The target was an anti-sigma factor antagonist from Micromonosporaceae.

Target sequence: MELLLSSEQGHDCTIVAVTGDLDLSTSHQLRRRLQTAIEEGARQVVVDLGGVGFMDSSALGMLVVTFKQLRNLGGRLCLAAPRGITRTVIEITAVDKAIDVYDTVAEAEASAAGR

Starting nanobody, numbered sequentially along the chain: EVQLQESGGGLVQAGGSLRLSCAASGSLSSSYSMGWYRQAPGKQREVVAVIGSDGRAAYVDSVKGRFTISRDNAKNTVYLQMNSLKPEDTAVYYCNVFDVSRAGLFEWGKGTLVTVSS

Predicted complex (target, then binder):
Amino acid sequence: MELLLSSEQGHDCTIVAVTGDLDLSTSHQLRRRLQTAIEEGARQVVVDLGGVGFMDSSALGMLVVTFKQLRNLGGRLCLAAPRGITRTVIEITAVDKAIDVYDTVAEAEASAAGR
Amino acid sequence: EVQLQESGGGLVQAGGSLRLSCAASGSLSSSYSMGWYRQAPGKQREVVAVIGSDGRAAYVDSVKGRFTISRDNAKNTVYLQMNSLKPEDTAVYYCNVFDVSRAGLFEWGKGTLVTVSS
Repeated sequence: MELLLSSEQGHDCTIVAVTGDLDLSTSHQLRRRLQTAIEEGARQVVVDLGGVGFMDSSALGMLVVTFKQLRNLGGRLCLAAPRGITRTVIEITAVDKAIDVYDTVAEAEASAAGR
Repeated sequence: EVQLQESGGGLVQAGGSLRLSCAASGSLSSSYSMGWYRQAPGKQREVVAVIGSDGRAAYVDSVKGRFTISRDNAKNTVYLQMNSLKPEDTAVYYCNVFDVSRAGLFEWGKGTLVTVSS
């Protein structure tokens, strides 16, 4: 099973876009990409979930760990554009009460401005 | 620490039903989610369903309409009612717990085997 991942520089942030299902079998690919971005100096990170068809709690666990890692470095991780079942899973697990979630990537980028 | 114990697996004919249970014990917050995963022979473990502390649930498409996840918060127990079983549902079924308030605590059970014969 394969994710499609891309990274790009947004306005005052790094955007990591994800396409595919985020679950136990795939989440390590995203974790590795996020760790590389952090090692390269990213501190304001947006994970674009617009292409994610399903997300489970194993992927959310990885995101929570990365969120705390970035906060400890004085940075921030947020989530953008979750759709359908992915949004429901984020709400069911209460991750949205811990990590900021935005309806669009543009809103997430705007939240990073001036940070 | 959290410990998970699944039960309820077994052999069933296609079209039949089974109900799995998973009891959690140990230190959990008041606000944790639970889920069911499965691993078929030669395949990677995959998600089946997730349920939050408030009872909201989400399912993978392949089981929607056939499987129902539910929970009894007083017993720290999650259930998976599996109806209209198909041979492709044959797998070891694992429960898990996720607790965002405890640094994303994520724990597995030992699994229970479900075999669906044609």

Every structure and binding outcome below was computed rather than measured.

The first round combined R56S in the binder's CDR2 with F106M in CDR3. R56 had formed a salt bridge with target E91 and leaned on I92, while F106 lay against target S57 and S58. Incorporating the pair left predicted affinity about level, and the starting design remained the current lead. S56 only grazed I92, and M106 kept S57 alone. The salt bridge appeared dispensable here, perhaps offset by new packing of binder V50 against target I92.

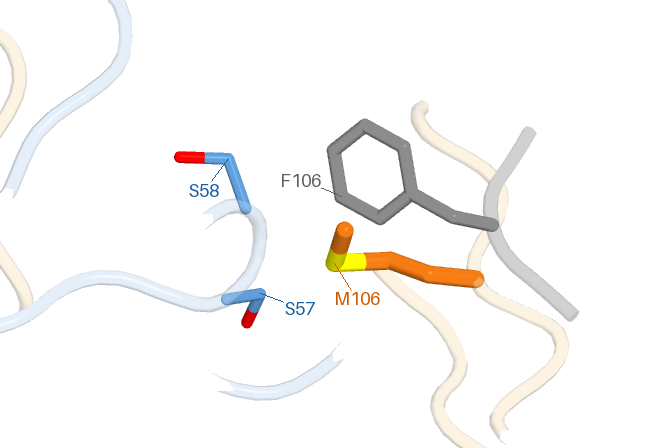
F106M beside target S57 and S58, with the old side chain gray, the new one orange and target residues blue, as in all close-ups. Throughout, dashed lines are the polar contacts of just the one model drawn; the text goes by what most predictions agree on, which may be fewer bonds.

Round two brought V50I, F98N and A103T. Binder V50 had brushed target I92 and T93, and A103 had rested on target K68. F98, in CDR3, had spanned the target's helical residues S57, L60, G61, T93 and V95. The computed verdict was reduced binding. I50 reached V89 and I92, and T103 skimmed V65 and K68, but N98 held only S57, hydrogen bonding to its backbone. A small amide was probably poor cover for this largely nonpolar patch.

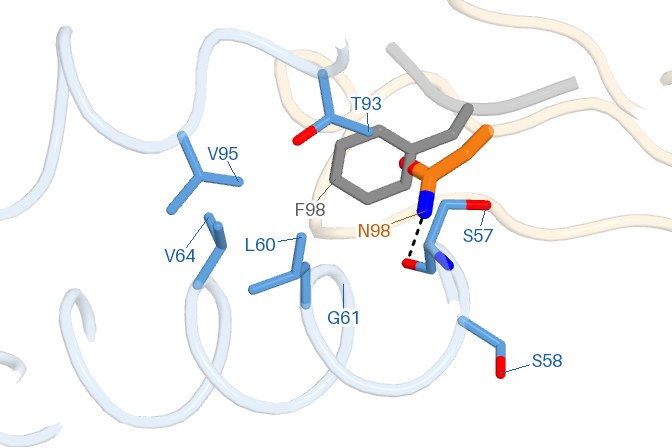
F98N with target S57, L60, G61, T93 and V95.

Next came A57V, at a CDR2 residue that grazed target I92, and F98W on the helical patch. The pair was a predicted loss for binding. V57 added no contact, and W98 touched the same residues as the phenylalanine. However, framework Y37 lost its hydrogen bond to target D56, and R45 left target L24. The larger ring may have shifted the binder, although similar losses had been tolerated in the first round.

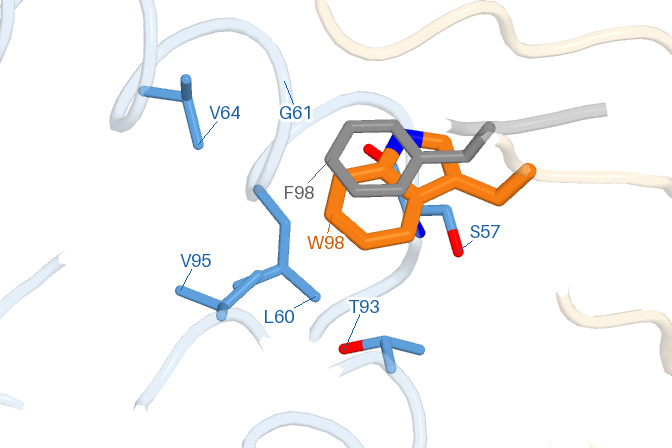
F98W with target S57, L60, G61, T93 and V95.

Round four paired G52I, at a CDR2 glycine just within reach of target I92, with F106S, which removed the ring from target S57 and S58. As the predictions had it, this was a large loss for binding. No reliable complex emerged, so crowding at 52 and lost packing at 106 were only possible explanations.

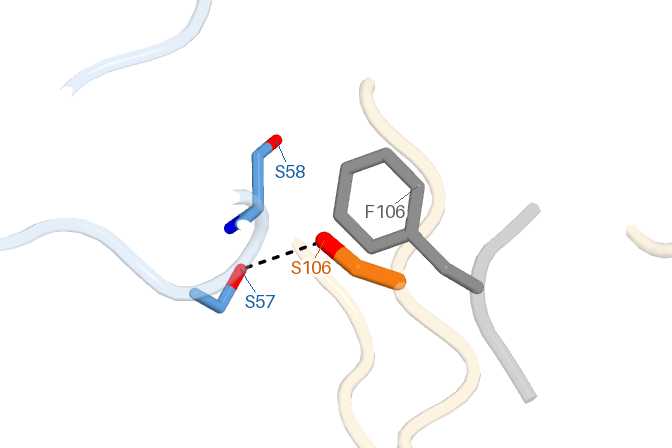
F106S with target S57 and S58.

R56T, Y59R and F98Y altered the binder's partner for target E91, a tyrosine near target I85 and the ring on the helical patch. When these went into the binder, predicted affinity fell sharply. The binder could not be placed with confidence. Burying a hydroxyl at 98 might have been costly, but the three mutations could not be separated.

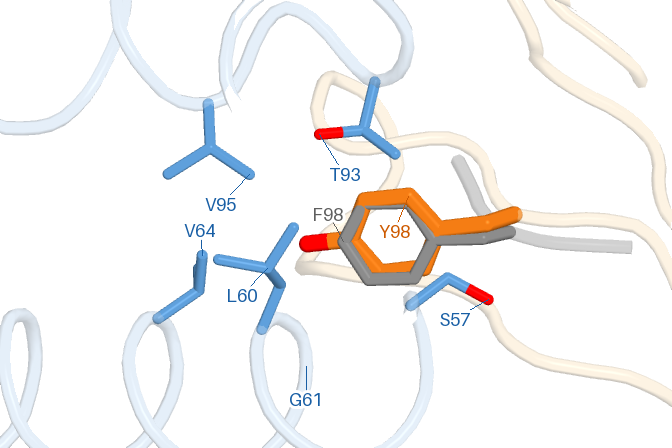
F98Y with target S57, L60, G61, T93 and V95.

Round six tried S33A, N96L and F106W. Binder S33, in CDR1, had sat against target T93, N96 had hydrogen bonded to target S57, and F106 had covered S57 and S58. Incorporating the three reduced predicted affinity. A33 kept its contact, L96 touched S57 without the hydrogen bond, and W106 moved to G61. The target's serines plausibly preferred a polar partner and the smaller ring.

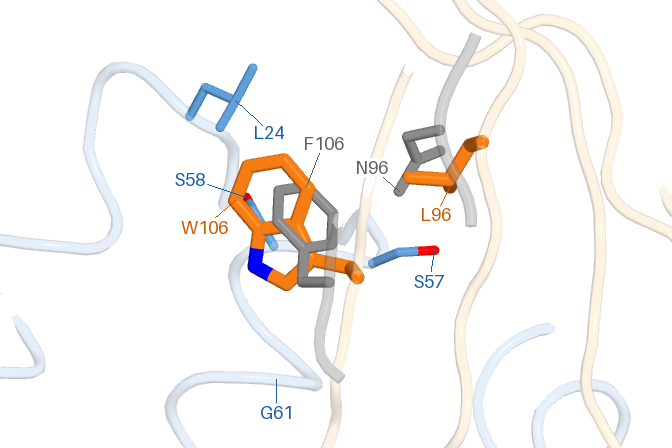
F106W and N96L with target S57, S58 and G61.

S33T and G52R then enlarged the binder residues beside target T93 and I92. The modelled verdict was greatly reduced binding. T33 still met T93, but R52 merely brushed E91 and I92, forming no salt bridge. Binder Y37 and V47 lost contacts with target D56, suggesting that the added bulk had displaced the framework.

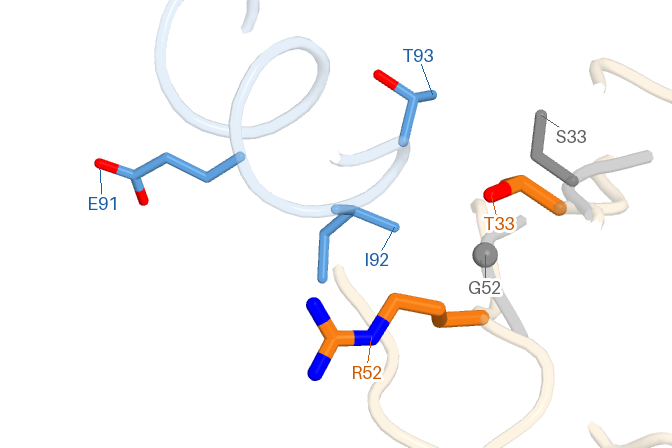
S33T and G52R with target E91, I92 and T93.

Round eight introduced R56D, opposite target E91, and V100D, where the binder's valine had nestled against target A94 and V95. The pair was a heavy predicted loss for binding, with no dependable arrangement of the chains. One carboxylate probably faced a like charge, while the other would have had to shed water against a nonpolar surface.

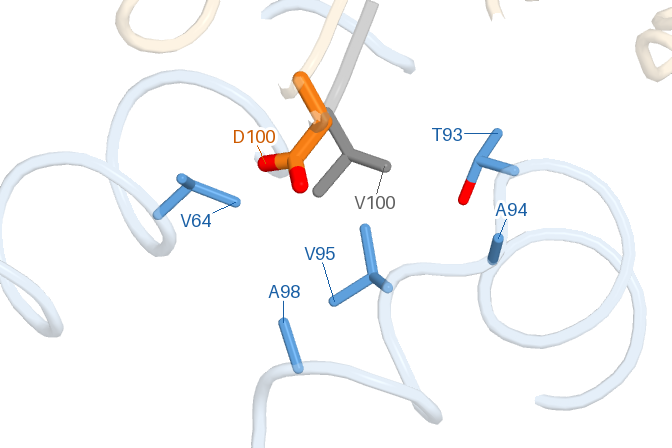
V100D with target V64, T93, A94, V95 and A98.

A57L, F98W and V100L followed, enlarging binder residues at target I92, the helical patch and A94 and V95, respectively. By the computed account, this too was a large loss. L57 still only grazed I92. W98 left S57, reached V64 and hydrogen bonded to the T93 backbone, while L100 traded its partners for V64. Binder S33 lost T93, so the extra volume seemed to rearrange the fit rather than tighten it.

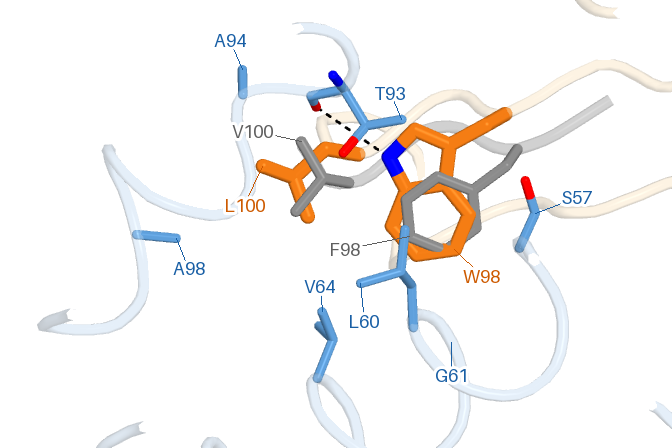
F98W and V100L with target S57, V64, T93 and A94.

Round ten made R102K and G104N in CDR3. R102 had no lasting target contact, and G104 had hovered near target G61 and V64. With these in the binder, predicted affinity rose, and the design became the current lead. K102 remained free, but N104 settled against G61 and V64 and hydrogen bonded to the G61 backbone, which a glycine leaves accessible. Binder V50 and V100 gained packing on target I92 and V64, while N96 lost its bond to S57. The new contacts may have helped, though neither mutation was tested alone.

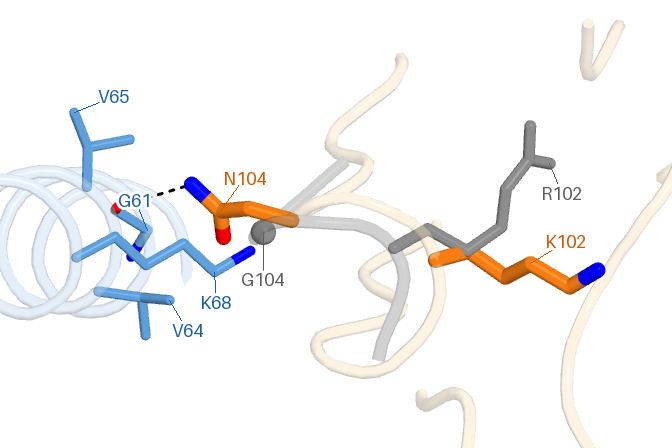
G104N and R102K with target G61, V64, V65 and K68.

A103G and N104G next stripped the side chains from a residue now only skimming target K68 and from the new partner of target G61. Incorporating both scarcely altered predicted affinity, and the current lead stayed. The glycines made only glancing contacts along the helix. The asparagine's hydrogen bond therefore looked unnecessary, at least beside G103.

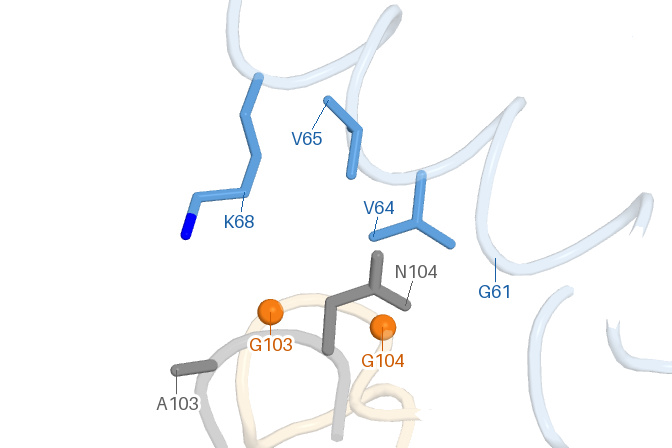
N104G and A103G with target G61, V64, V65 and K68.

Round twelve combined F98L with A103G. In the current lead, F98 covered target S57, G61, T93 and V95, and A103 brushed K68. The predicted verdict was much weaker binding. L98 retained only S57 and T93, G103 stayed marginal, and binder V60 lost target F54. Leucine may have underfilled the patch in this setting.

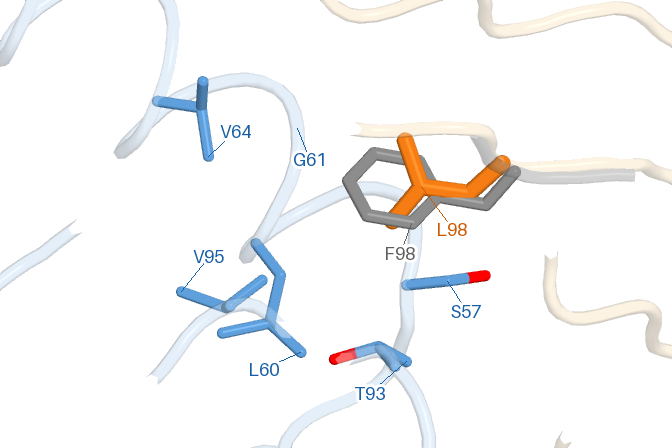
F98L with target S57, G61, T93 and V95.

The same ring was replaced in round thirteen, where F98L accompanied N96G, at a residue lightly touching target S57. The pair was a computed loss for binding. G96 made no steady contact, L98 lay against L60 and T93, and the framework lost contacts with target D56 and L24. Shrinking both residues probably left S57 poorly supported.

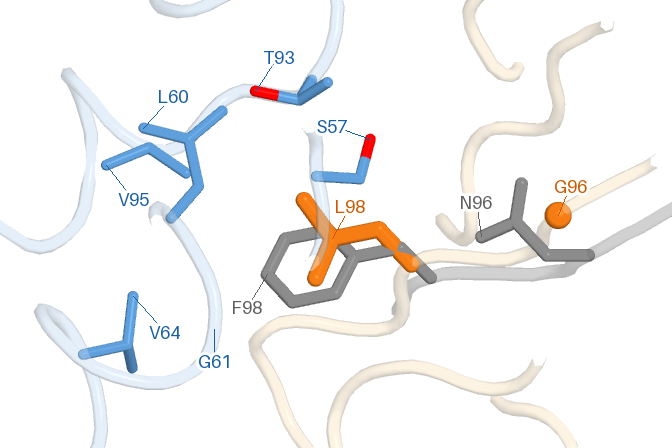
F98L and N96G with target S57, L60 and T93.

Round fourteen joined F98L on the helical patch with N104G at target G61 and V64, and with L105Y, whose leucine had no stable partner. In the predictions, this was another loss. L98 again met L60 and T93, G104 made only faint contact, and Y105 found no partner. Binder Y37 and V47 lost contacts with target D56, again suggesting altered seating.

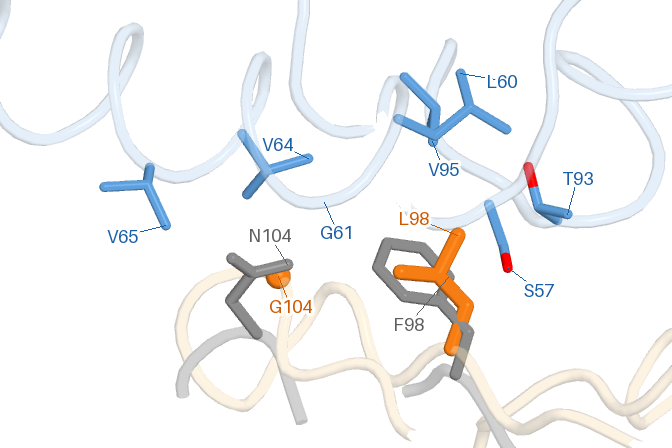
F98L and N104G with target L60, G61, V64 and T93.

G52H and Y59H changed CDR2 residues that had grazed target I92 and I85. When they entered the binder, predicted affinity dropped steeply. H52 pressed against I92 and H59 remained peripheral, but binder R56 exchanged its E91 salt bridge for a backbone hydrogen bond. A side chain at 52 may have disturbed the loop despite gaining contact.

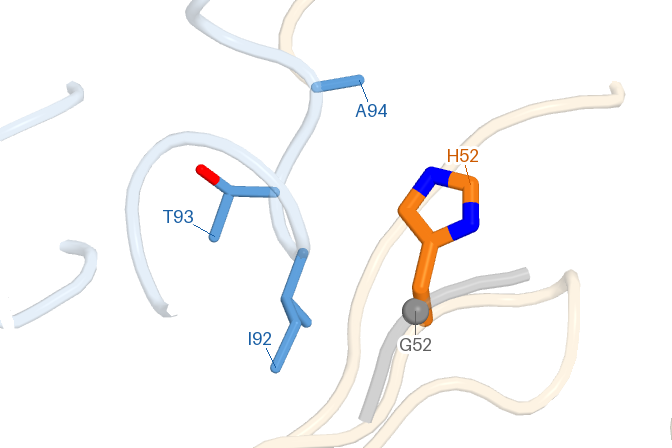
G52H with target I92, T93 and A94.

Round sixteen combined S31L, at a CDR1 serine skimming target A94, with F98L on the helical patch and N104G at target G61 and V64. Incorporating these boosted predicted affinity, and all three passed into the current lead. L31 brushed T93, A94 and K97, L98 held S57, G61 and T93, and G104 grazed V65. Binder Y37 gained a hydrogen bond to the target S58 backbone. This design differed from round fourteen's only in carrying L31 and retaining L105, so those choices apparently governed how well the smaller residue at 98 fitted.

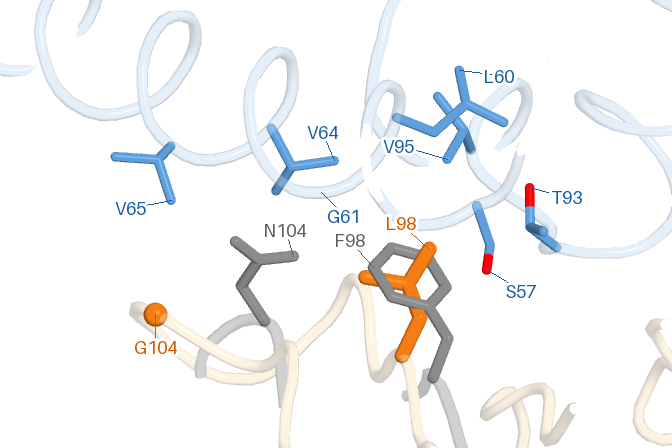
F98L and N104G with target S57, G61, V65 and T93.

S53T changed a CDR2 residue with no persistent target contact, and A103G one at the fringe of target K68. The computed verdict was improved binding, and both were carried forward. T53 stayed clear of the target, G103 skimmed V64, V65 and K68, and binder V100 lost target A94. The contacts did not explain the gain.

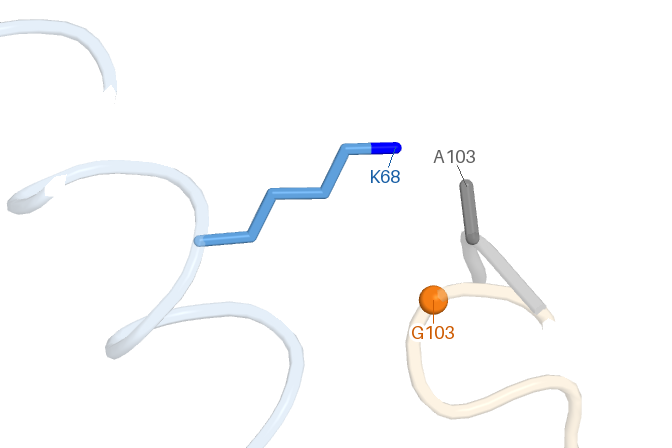
A103G beside target K68.

Round eighteen paired G52L, beside target I92, with R56K, at the salt bridge to target E91. The pair was a severe predicted loss for binding, and no trustworthy complex formed. Since lysine kept the charge, and every replacement of G52 had accompanied a large loss, crowding or backbone strain at 52 was the likelier cause.

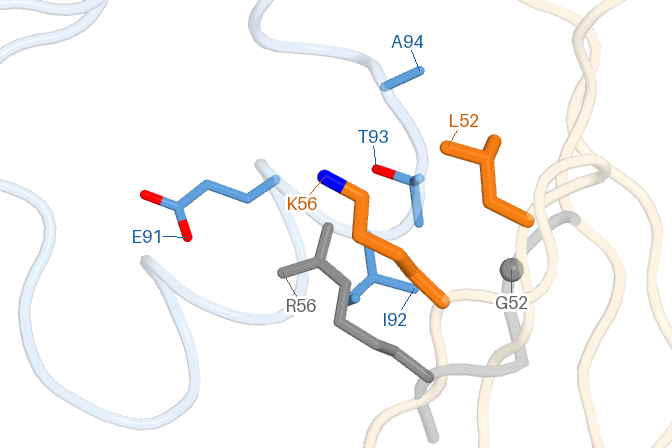
R56K and G52L with target E91, I92, T93 and A94.

The best design came from round seventeen. It carried S31L, S53T, F98L, R102K and A103G, with position 104 back to glycine, and was predicted to bind far better than the start, with a confidently modelled interface.

Final sequence: EVQLQESGGGLVQAGGSLRLSCAASGSLSSLYSMGWYRQAPGKQREVVAVIGTDGRAAYVDSVKGRFTISRDNAKNTVYLQMNSLKPEDTAVYYCNVLDVSKGGLFEWGKGTLVTVSS

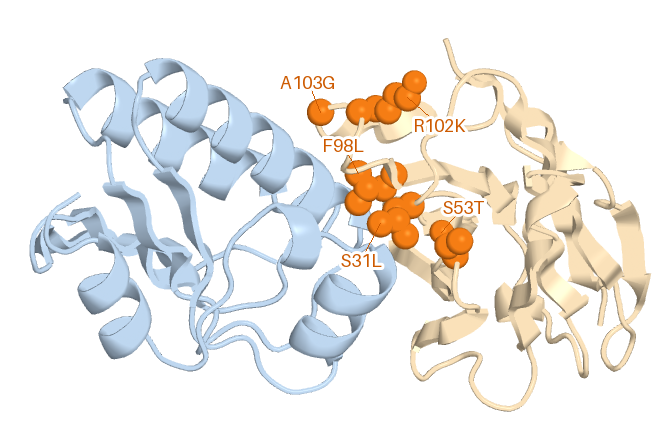
The final complex, with the target pale blue, the binder pale orange and side chains that differ from the start as orange spheres.

The predictions favored a binder that gripped this target with both framework and loops. In the framework, whose contact residues were never varied, Y37 hydrogen bonded to target D56, S57 and the S58 backbone, V47 covered F54 and D56, and R45 and W108 lay against L24. In CDR3, polar N96 and aromatic F106 served target S57 and S58, and compact, nonpolar V100 met V95. Position 98 favored a hydrophobic side chain of moderate size across target S57, G61 and T93: phenylalanine, or leucine in the company of L31, which finally rested on target K97. Small S33 suited target T93, V50 covered I92, and R56 paired with E91, though serine there was tolerated once.

The predictions also favored keeping glycine at binder position 52, and accepted it at 103 and 104. They disfavored designs with asparagine, tyrosine or tryptophan at 98, or with acidic residues facing target E91 and V95. Because mutations always came in groups, these were preferences for combinations, and added bulk or an extra hydrogen bond was no guarantee of better predicted binding.